Mutating a nanobody against proline dipeptidase PepQ

The nanobody covers a patch of PepQ made of a helix face, neighboring strands and their connecting loops, where nonpolar side chains lie among polar and charged ones. The target is proline dipeptidase PepQ from Mycoplasmoidales, and the sequence shown may be a single domain of it.

Target: MQLYEIKKSKFYSKVFEINSKAQVSKIIEDLKKQHKKASHICSAFVFRDDQGFLNSGYSDDKEPKGSAGLPLWNLISKHNLSNVLIVSIRYFGGVKLGKGPLMRAYLNSGKIALEAYLNN

Starting nanobody: QVQLQESGGGLVQAGGSLRLSCAVSGSIFSIPIMGWYRQAPGKQREFVASITVAGSANYRDSVKGRFTISRDNAKNTVYLQMNSLKPEDTAVYYCNAVKLGPLPGIIEDEYWGQGTQVTVSS

Here is the predicted structure of the unmutated complex.
């Protein structure tokens, strides 16, 4: 996973390749087990199903509405990705971020993971 | 504005091969999600394959191992290599391009080609 750190918060991120909702659910469930002390496990995804329909969504996982999942979705839409799940896992460091700085943090965390994914 | 033109269709005997091309023209600010669909007479249009800008491909189960989608970004062209063709592959094949919108579930733009006929004789 890639690490982004700001204001004592740590954001661990990765891009996963996926082709079903079951895979998304499995990956998120496994990450919850691996990261039991994480404050938030946020994500965005898109995939084309076996009938050709695009399926997409995001999760803020108790962050303020739109502050985590939408920045991650913006990475997907800007690059027209498909069949990916971007996850960013936050460990709260004791310093609160406002909504604007928080959205930028999730965006930056997602960017690092996406760059690693596209360069491999 | 954006136009898709398919080519490479034709008549081929079962077991044979064809390579379809989809040329993309017009102004594109970002590379879209590209794919192939097909429609046989009296049936609904069905997904065949898609490819992302990163080169990741997804296939309908019935064509896995026989069909390969690829793209050449320098030529703005997407290909469908079809091997081991069967009579049930007979259809009009359509190229598709999708630009994702600002929110999940919203498509900003979607484009379709005119189609190319593939006929597989037994």
């Amino acid at each position: 996973m890639q690490l982004y750190e700001i204001k004592k918060s740590k954001f661990y991120s990765k891009v996963f390749e996926i082709n079903s909702k079951a895979q998304v659910s499995k990956i998120i469930e496994d990450l919850k087990k691996q990261h039991k002390k994480a404050s938030h496990i946020c994500s965005a995804f898109v995939f084309r199903d076996d009938q050709g329909f695009l399926n997409s969504g995001y999760s803020d996982d108790k962050e303020p509405k739109g502050s985590a999942g939408l920045p991650l979705w913006n990475l997907i839409s800007k690059h027209n990705l498909s069949n990916v799940l971007i996850v960013s896992i936050r460990y709260f460091g004791g310093v609160k971020l406002g909504k604007g700085p928080l959205m930028r943090a999730y965006l930056n965390s997602g960017k690092i993971a996406l760059e690693a994914y596209l360069n491999n | 504005q954006v136009q898709l033109q398919e080519s490479g269709g034709g008549l081929v005997q079962a077991g044979g091969s064809l390579r379809l091309s989809c040329a993309v023209s017009g102004s594109i600010f970002s590379i879209p999600i590209m794919g192939w669909y097909r429609q046989a007479p009296g049936k609904q249009r069905e997904f065949v394959a898609s490819i992302t800008v990163a080169g990741s491909a997804n296939y309908r189960d019935s064509v896995k191992g026989r069909f390969t989608i690829s793209r050449d970004n320098a030529k703005n062209t997407v290909y469908l290599q079809m091997n081991s063709l069967k009579p049930e592959d007979t259809a009009v094949y359509y190229c598709n391009a999708v630009k994702l919108g600002p929110l999940p579930g919203i498509i900003e733009d979607e484009y379709w080609g005119q189609g190319t006929q593939v006929t597989v004789s037994s």

Numbering is sequential along each chain, not by an antibody scheme. All structures and binding effects here are computed, and none has been tested by experiment.

At the start, CDR3 lies across target Trp73 and the strand around target Ser56. CDR1 and CDR2 meet the target loop containing Asn80 and Ser82, while framework Tyr37 and Phe47 reach target Arg48. Every mutation is in the nanobody, and each design is made from and compared with the best so far, the incumbent.

Design 1 is Ala54Phe/Lys99Arg/Leu103Tyr. The original residues make only glancing contacts with the target: Ala54 in CDR2 with Tyr117 and Leu118, and in CDR3, Lys99 with Asn80 and Leu103 with Leu70 and Trp73. The combination is predicted to be advantageous and becomes the incumbent. Phe54 settles against target Leu81 and Leu118, and Tyr103 against target Leu70, while Arg99 stays peripheral. Nanobody Ser50 and Asn58 also gain hydrogen bonds to target Arg48 and Asn83, respectively. The rings plausibly help by covering exposed leucines, though no mutation can be credited separately.

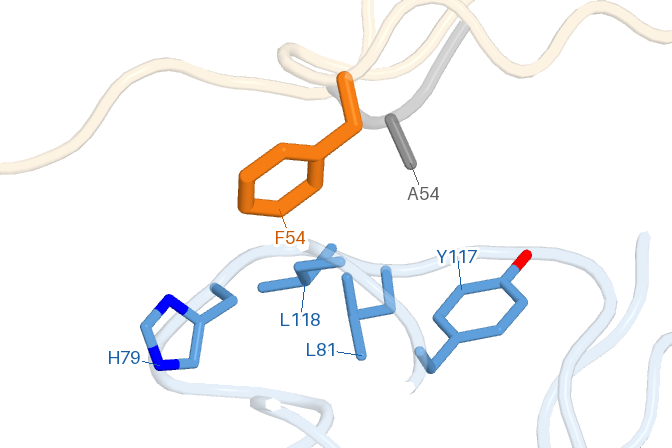
Ala54Phe beside target Leu81 and Leu118, with the old side chain gray, the new one orange and target residues blue. Each close-up shows one of several predicted models, with close polar atoms joined by dashes; the discussion ignores those that don't recur across predictions.

Design 2 is Ile33Asp, at a CDR1 position that rests against target Asn80. The result is a predicted loss. Asp33 forms a salt bridge with target Arg48 and a hydrogen bond to target Ser82, but nanobody Ser30 and Ile31 lose their hydrogen bonds to Asn80, and Ser50 loses its bond to Arg48. The short carboxylate may reach its new partners only by displacing CDR1.

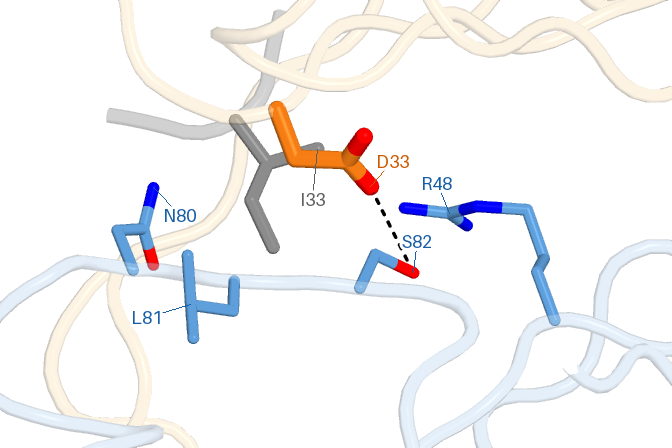
Ile33Asp with target Arg48, Asn80 and Ser82.

Design 3 is Asn58Val/Tyr103Asp. Asn58 in CDR2 hydrogen-bonds to target Asn83, and Tyr103 covers target Leu70. The pair is predicted to be severely damaging. The model cannot place the nanobody reliably, so new contacts are unknown. Valine has no side-chain hydrogen-bonding group and aspartate is a poor partner for leucine, so either could be responsible.

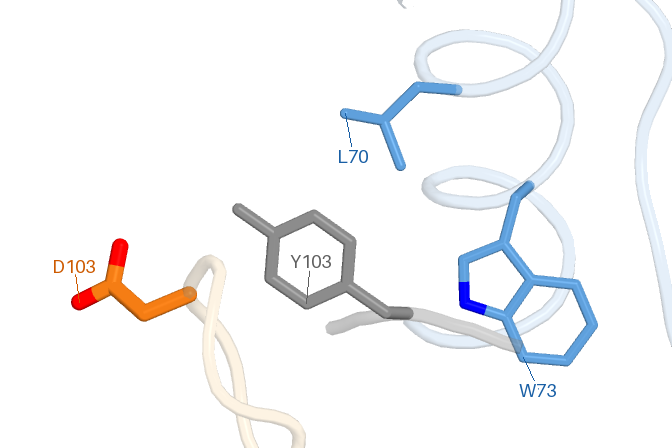
Tyr103Asp laid onto the incumbent's pose, near target Leu70 and Trp73.

Design 4 is Ser30Thr/Ser50Thr/Gly105Asn. Ser30 in CDR1 hydrogen-bonds to target Asn80, Ser50 in CDR2 to target Arg48, and the backbone of Gly105 in CDR3 to target Ser56. A loss is predicted, and the incumbent stays. Asn105 keeps the backbone bond and adds further bonding to Ser56, but Thr30 has no persistent partner and Thr50 leaves Arg48. The lost serine interactions may outweigh what asparagine adds.

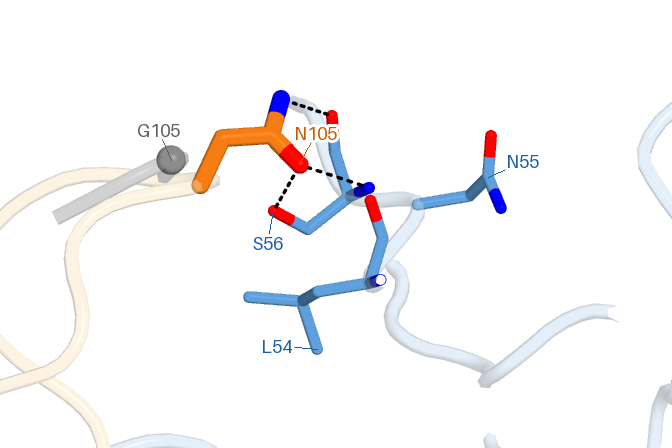
Gly105Asn beside target Leu54, Asn55 and Ser56.

Design 5 is Ser30Tyr/Ile33Leu/Pro104Tyr. Ser30 and Ile33 both contact target Asn80, while Pro104 in CDR3 nestles against target Ser56, Gly57, Tyr58 and Trp73. This set gives a large predicted loss. Tyr30 gives up the hydrogen bond, Leu33 touches Asn80 and Ser82, and Tyr104 keeps proline's partners. Framework contacts also rearrange. These changes do not readily explain so large a drop, although proline may have been holding CDR3 in shape.

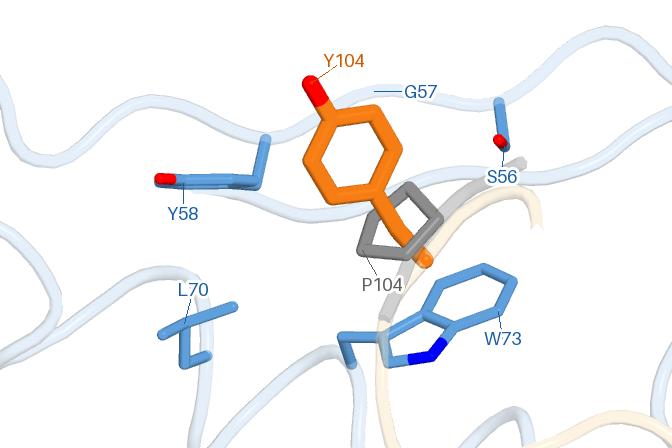
Pro104Tyr with target Ser56, Gly57, Tyr58 and Trp73.

Design 6 is Pro32Asp/Pro102Ile. Pro32 in CDR1 brushes target Asn80, and Pro102 in CDR3 skims target Leu70, Trp73 and Asn74. The change is predicted to be highly damaging, and no dependable binding geometry emerges. Such light contacts offer little explanation; altered loop shape or the added charge could be at work.

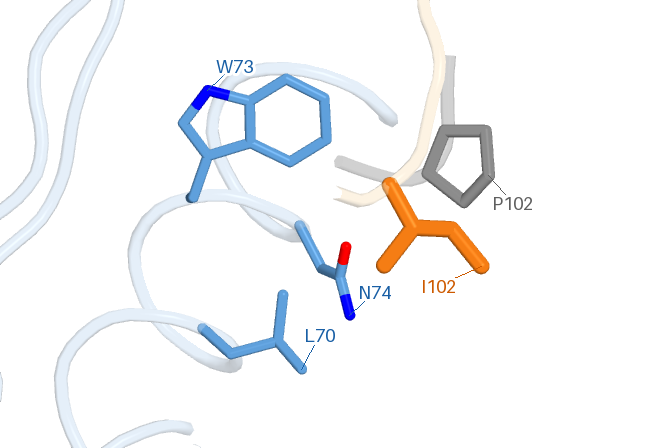
Pro102Ile near target Leu70, Trp73 and Asn74.

Design 7 is Thr52Gly, in CDR2, where threonine presses against target Leu81 and Ser82. It brings a predicted gain and takes over as incumbent. Gly52 itself hardly reaches Ser82, but its neighbors engage: nanobody Val53 meets target Asn80, nanobody Ser56 hydrogen-bonds to the backbone of target Ser82, and nanobody Asn58 lies against target Arg48. Removing the branched side chain probably lets CDR2 fit more closely around the target loop.

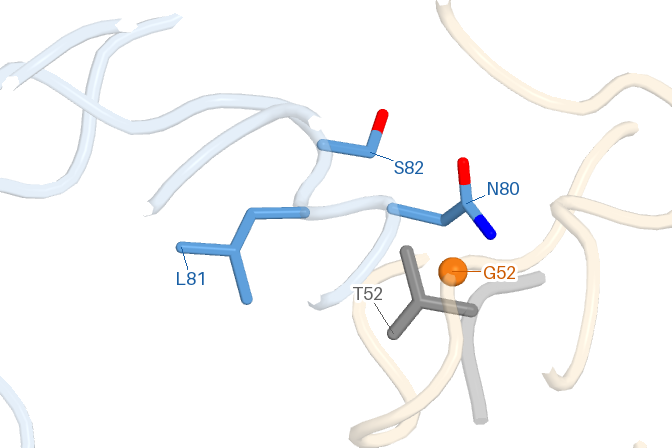
Thr52Gly beside target Asn80, Leu81 and Ser82.

Design 8 is Ser50Lys/Phe54Val/Leu100Ser. Ser50 bonds to target Arg48, and Phe54 covers target Leu81 and Leu118. Leu100 in CDR3 sits among target Trp73, Ile76, Ser77 and Asn80, with a backbone hydrogen bond to Asn80. The predicted loss is large, and the complex has no trustworthy arrangement. Lysine would bring positive charge close to Arg48, while valine and serine would shrink nonpolar contacts. Their shares cannot be separated.

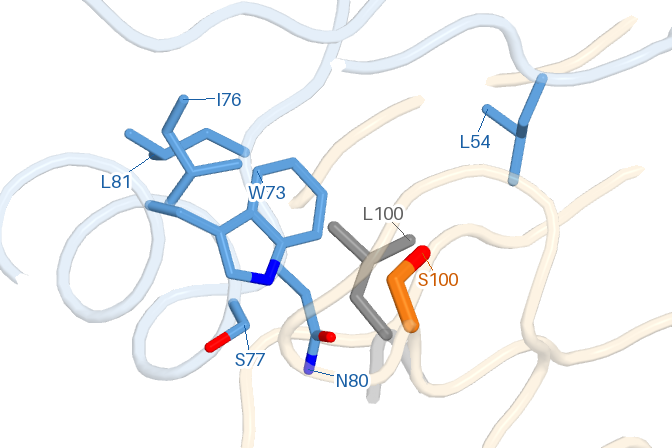
Leu100Ser laid onto the incumbent's pose, among target Trp73, Ile76, Ser77 and Asn80.

Design 9 is Phe54Asp/Arg99Val/Gly101His. Phe54 lies on the target's leucine pair, Arg99 grazes target Asn80, and the backbone of Gly101 in CDR3 hydrogen-bonds to target Trp73. These mutations are predicted to be very damaging, leaving the nanobody's position uncertain. A carboxylate is likely unwelcome against leucines, and histidine may crowd the close approach to Trp73.

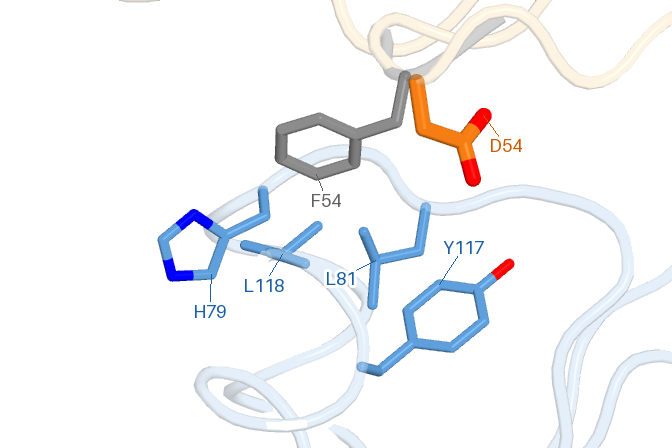
Phe54Asp laid onto the incumbent's pose, near target Leu81 and Leu118.

Design 10 is Ser30Val/Gly52Val/Phe54Tyr. Ser30 bonds to target Asn80, Gly52 just reaches target Ser82, and Phe54 contacts target Leu81 and Leu118. A large predicted loss follows. Val52 presses on Ser82, neither Val30 nor Tyr54 holds a lasting contact, and nanobody Ile31 and Val53 lose their interactions with Asn80. Restoring a branched side chain at 52 may push CDR2 away, consistent with design 7, so the tyrosine hydroxyl need not be the cause.

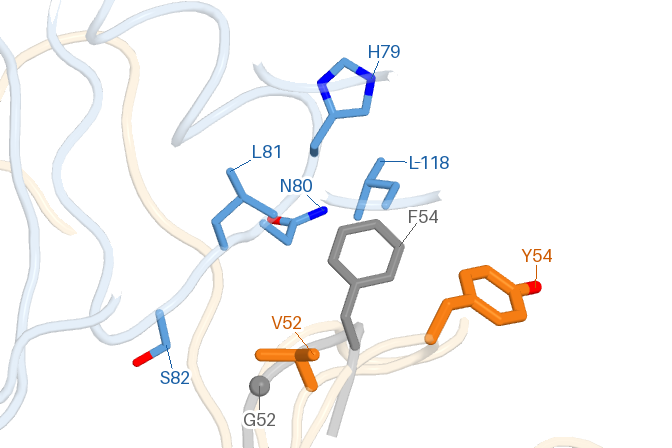
Phe54Tyr and Gly52Val with target Asn80, Leu81, Ser82 and Leu118.

Design 11 is Pro32Ala/Ile33Glu. Both CDR1 residues face target Asn80, Pro32 lightly and Ile33 more closely. The pair is predicted to be advantageous and is carried forward as the incumbent. Glu33 lies along target Arg48, forms a salt bridge with it and hydrogen-bonds to target Ser82, while Ala32 remains marginal. The backbone of nanobody Val98 gains a bond to Asn80, though Ser30 and Ser50 lose their hydrogen bonds. Unlike in design 2, the backbone bond from Ile31 to Asn80 survives. Glutamate's longer reach may allow this, or alanine may give the loop the freedom it needs.

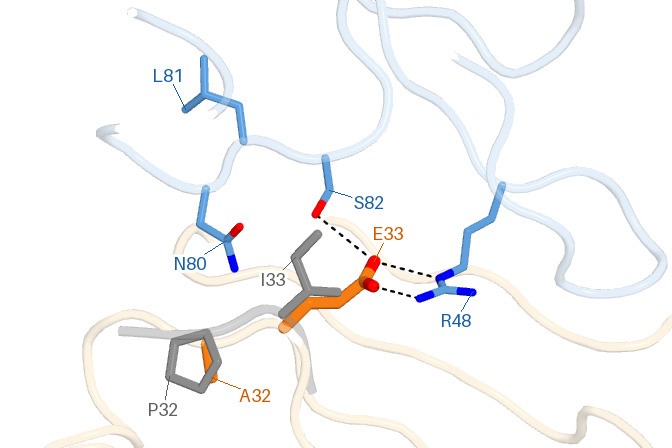
Ile33Glu and Pro32Ala with target Arg48, Asn80 and Ser82.

Design 12 is Glu33Ile/Val98Ala. Glu33 engages target Arg48 and Ser82, and Val98 in CDR3 bonds through its backbone to target Asn80. The model predicts a large loss. Ile33 touches Asn80 and Ser82 but cannot form the salt bridge, and Ala98 loses the backbone bond. Nanobody Ser56 and Asn58 also lose hydrogen bonds to target Asn83. This supports a role for glutamate, but earlier incumbents managed with isoleucine, so Val98Ala may contribute substantially.

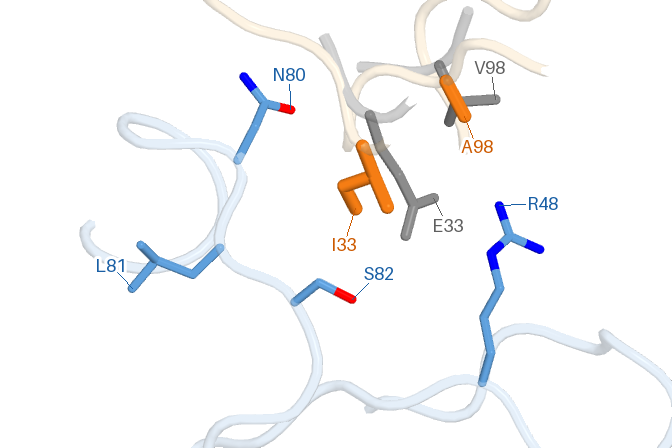
Glu33Ile and Val98Ala with target Arg48, Asn80 and Ser82.

Design 13 is Val53Glu/Leu100Arg/Pro102Ser. Val53 in CDR2 now only brushes target His79 and Asn80, Leu100 fits among target Val46, Trp73, Ser77 and Asn80, and Pro102 skims the helix around Trp73. The set is predicted to be strongly damaging. Glu53 and Ser102 remain at the fringe. Arg100 still touches Trp73 and Asn80 and bonds to the backbone of target Leu81, but it loses Val46, Ser77 and the backbone bond to Asn80. Nanobody Phe54 also leaves Leu81. A long, charged side chain probably fits this partly nonpolar hollow poorly.

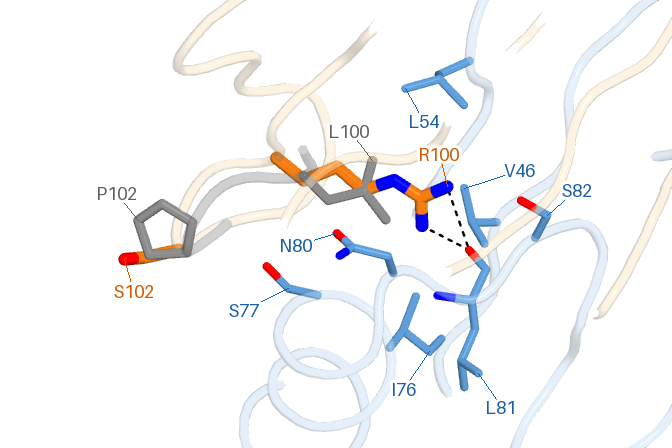
Leu100Arg and Pro102Ser with target Val46, Ser77, Asn80 and Leu81.

Design 14 is Gly52Lys/Tyr103Phe/Pro104Ser. Gly52 sits close to target Ser82, Tyr103 covers target Leu70, and Pro104 lies between target Trp73 and the strand from Ser56 to Tyr58. The outcome is a large predicted loss, without a credible model of the complex. Lysine may crowd CDR2, and serine may loosen CDR3. Little can be concluded about the milder Tyr103Phe.

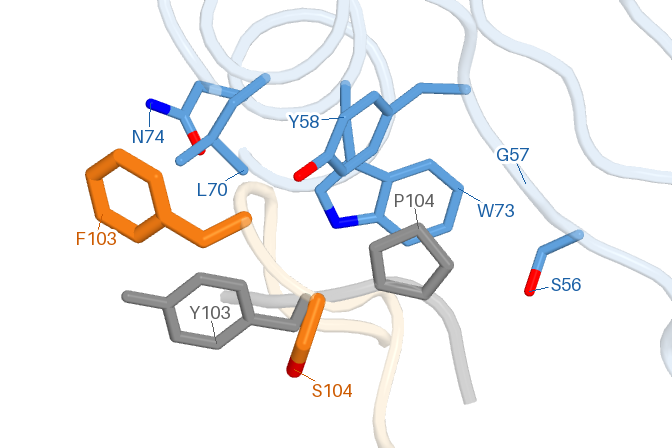
Pro104Ser and Tyr103Phe laid onto the incumbent's pose, near target Tyr58, Leu70 and Trp73.

Design 15 is Val53Gln, where valine lightly touches target His79 and Asn80. It is predicted to be damaging. Gln53 makes the same faint contacts, but Asn80 loses its bond to the backbone of nanobody Val98 and its close contact with the Leu100 side chain. The effect seems indirect, perhaps a small shift in how the nanobody sits.

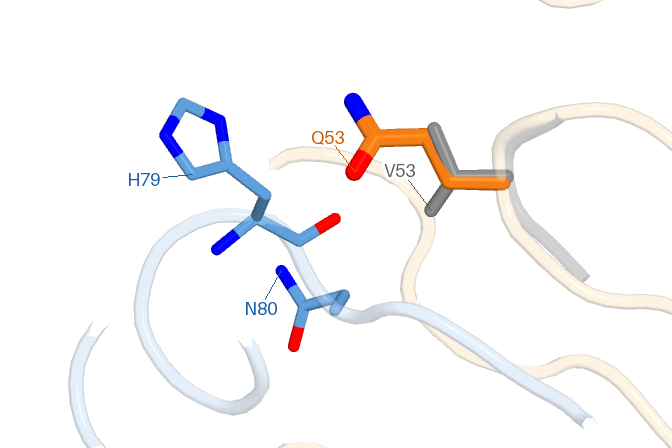
Val53Gln near target His79 and Asn80.

The best overall is design 11, carrying Pro32Ala/Ile33Glu/Thr52Gly/Ala54Phe/Lys99Arg/Leu103Tyr. It represents a large predicted gain over the start, and its interface is modeled with confidence.

Final nanobody: QVQLQESGGGLVQAGGSLRLSCAVSGSIFSIAEMGWYRQAPGKQREFVASIGVFGSANYRDSVKGRFTISRDNAKNTVYLQMNSLKPEDTAVYYCNAVRLGPYPGIIEDEYWGQGTQVTVSS

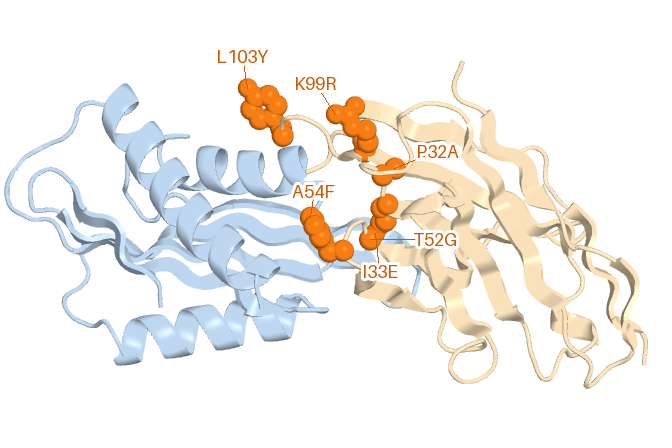
The final complex, with the target pale blue, the nanobody pale orange and side chains that differ from the start as orange spheres.

On this target, the predictions favor a polar network flanked by nonpolar contacts. Target Asn80 is central, bonding to the backbones of nanobody Ile31, Val98 and Leu100. Target Arg48 is met by nanobody Tyr37 and by glutamate at 33, alongside Ala32, and target Asn83 by the polar side chains of nanobody Ser56 and Asn58. Around these, the favored nanobody has phenylalanine at 54 over target Leu81 and Leu118, leucine at 100 beside target Trp73, and an aromatic ring at 103 over target Leu70. It keeps prolines at 102 and 104, and Gly101 for a backbone bond to Trp73.

The clearest evidence comes from single mutations, which favor glycine over threonine at 52, valine over glutamine at 53, and isoleucine over aspartate at 33 when Pro32 is present. The combinations suggest, less firmly, avoiding bulk at 52 and 101, positive charge at 50, and small or charged residues at 54, 100 and 103. A new hydrogen bond or salt bridge does not ensure a predicted gain, particularly when contacts with target Asn80 are given up for it.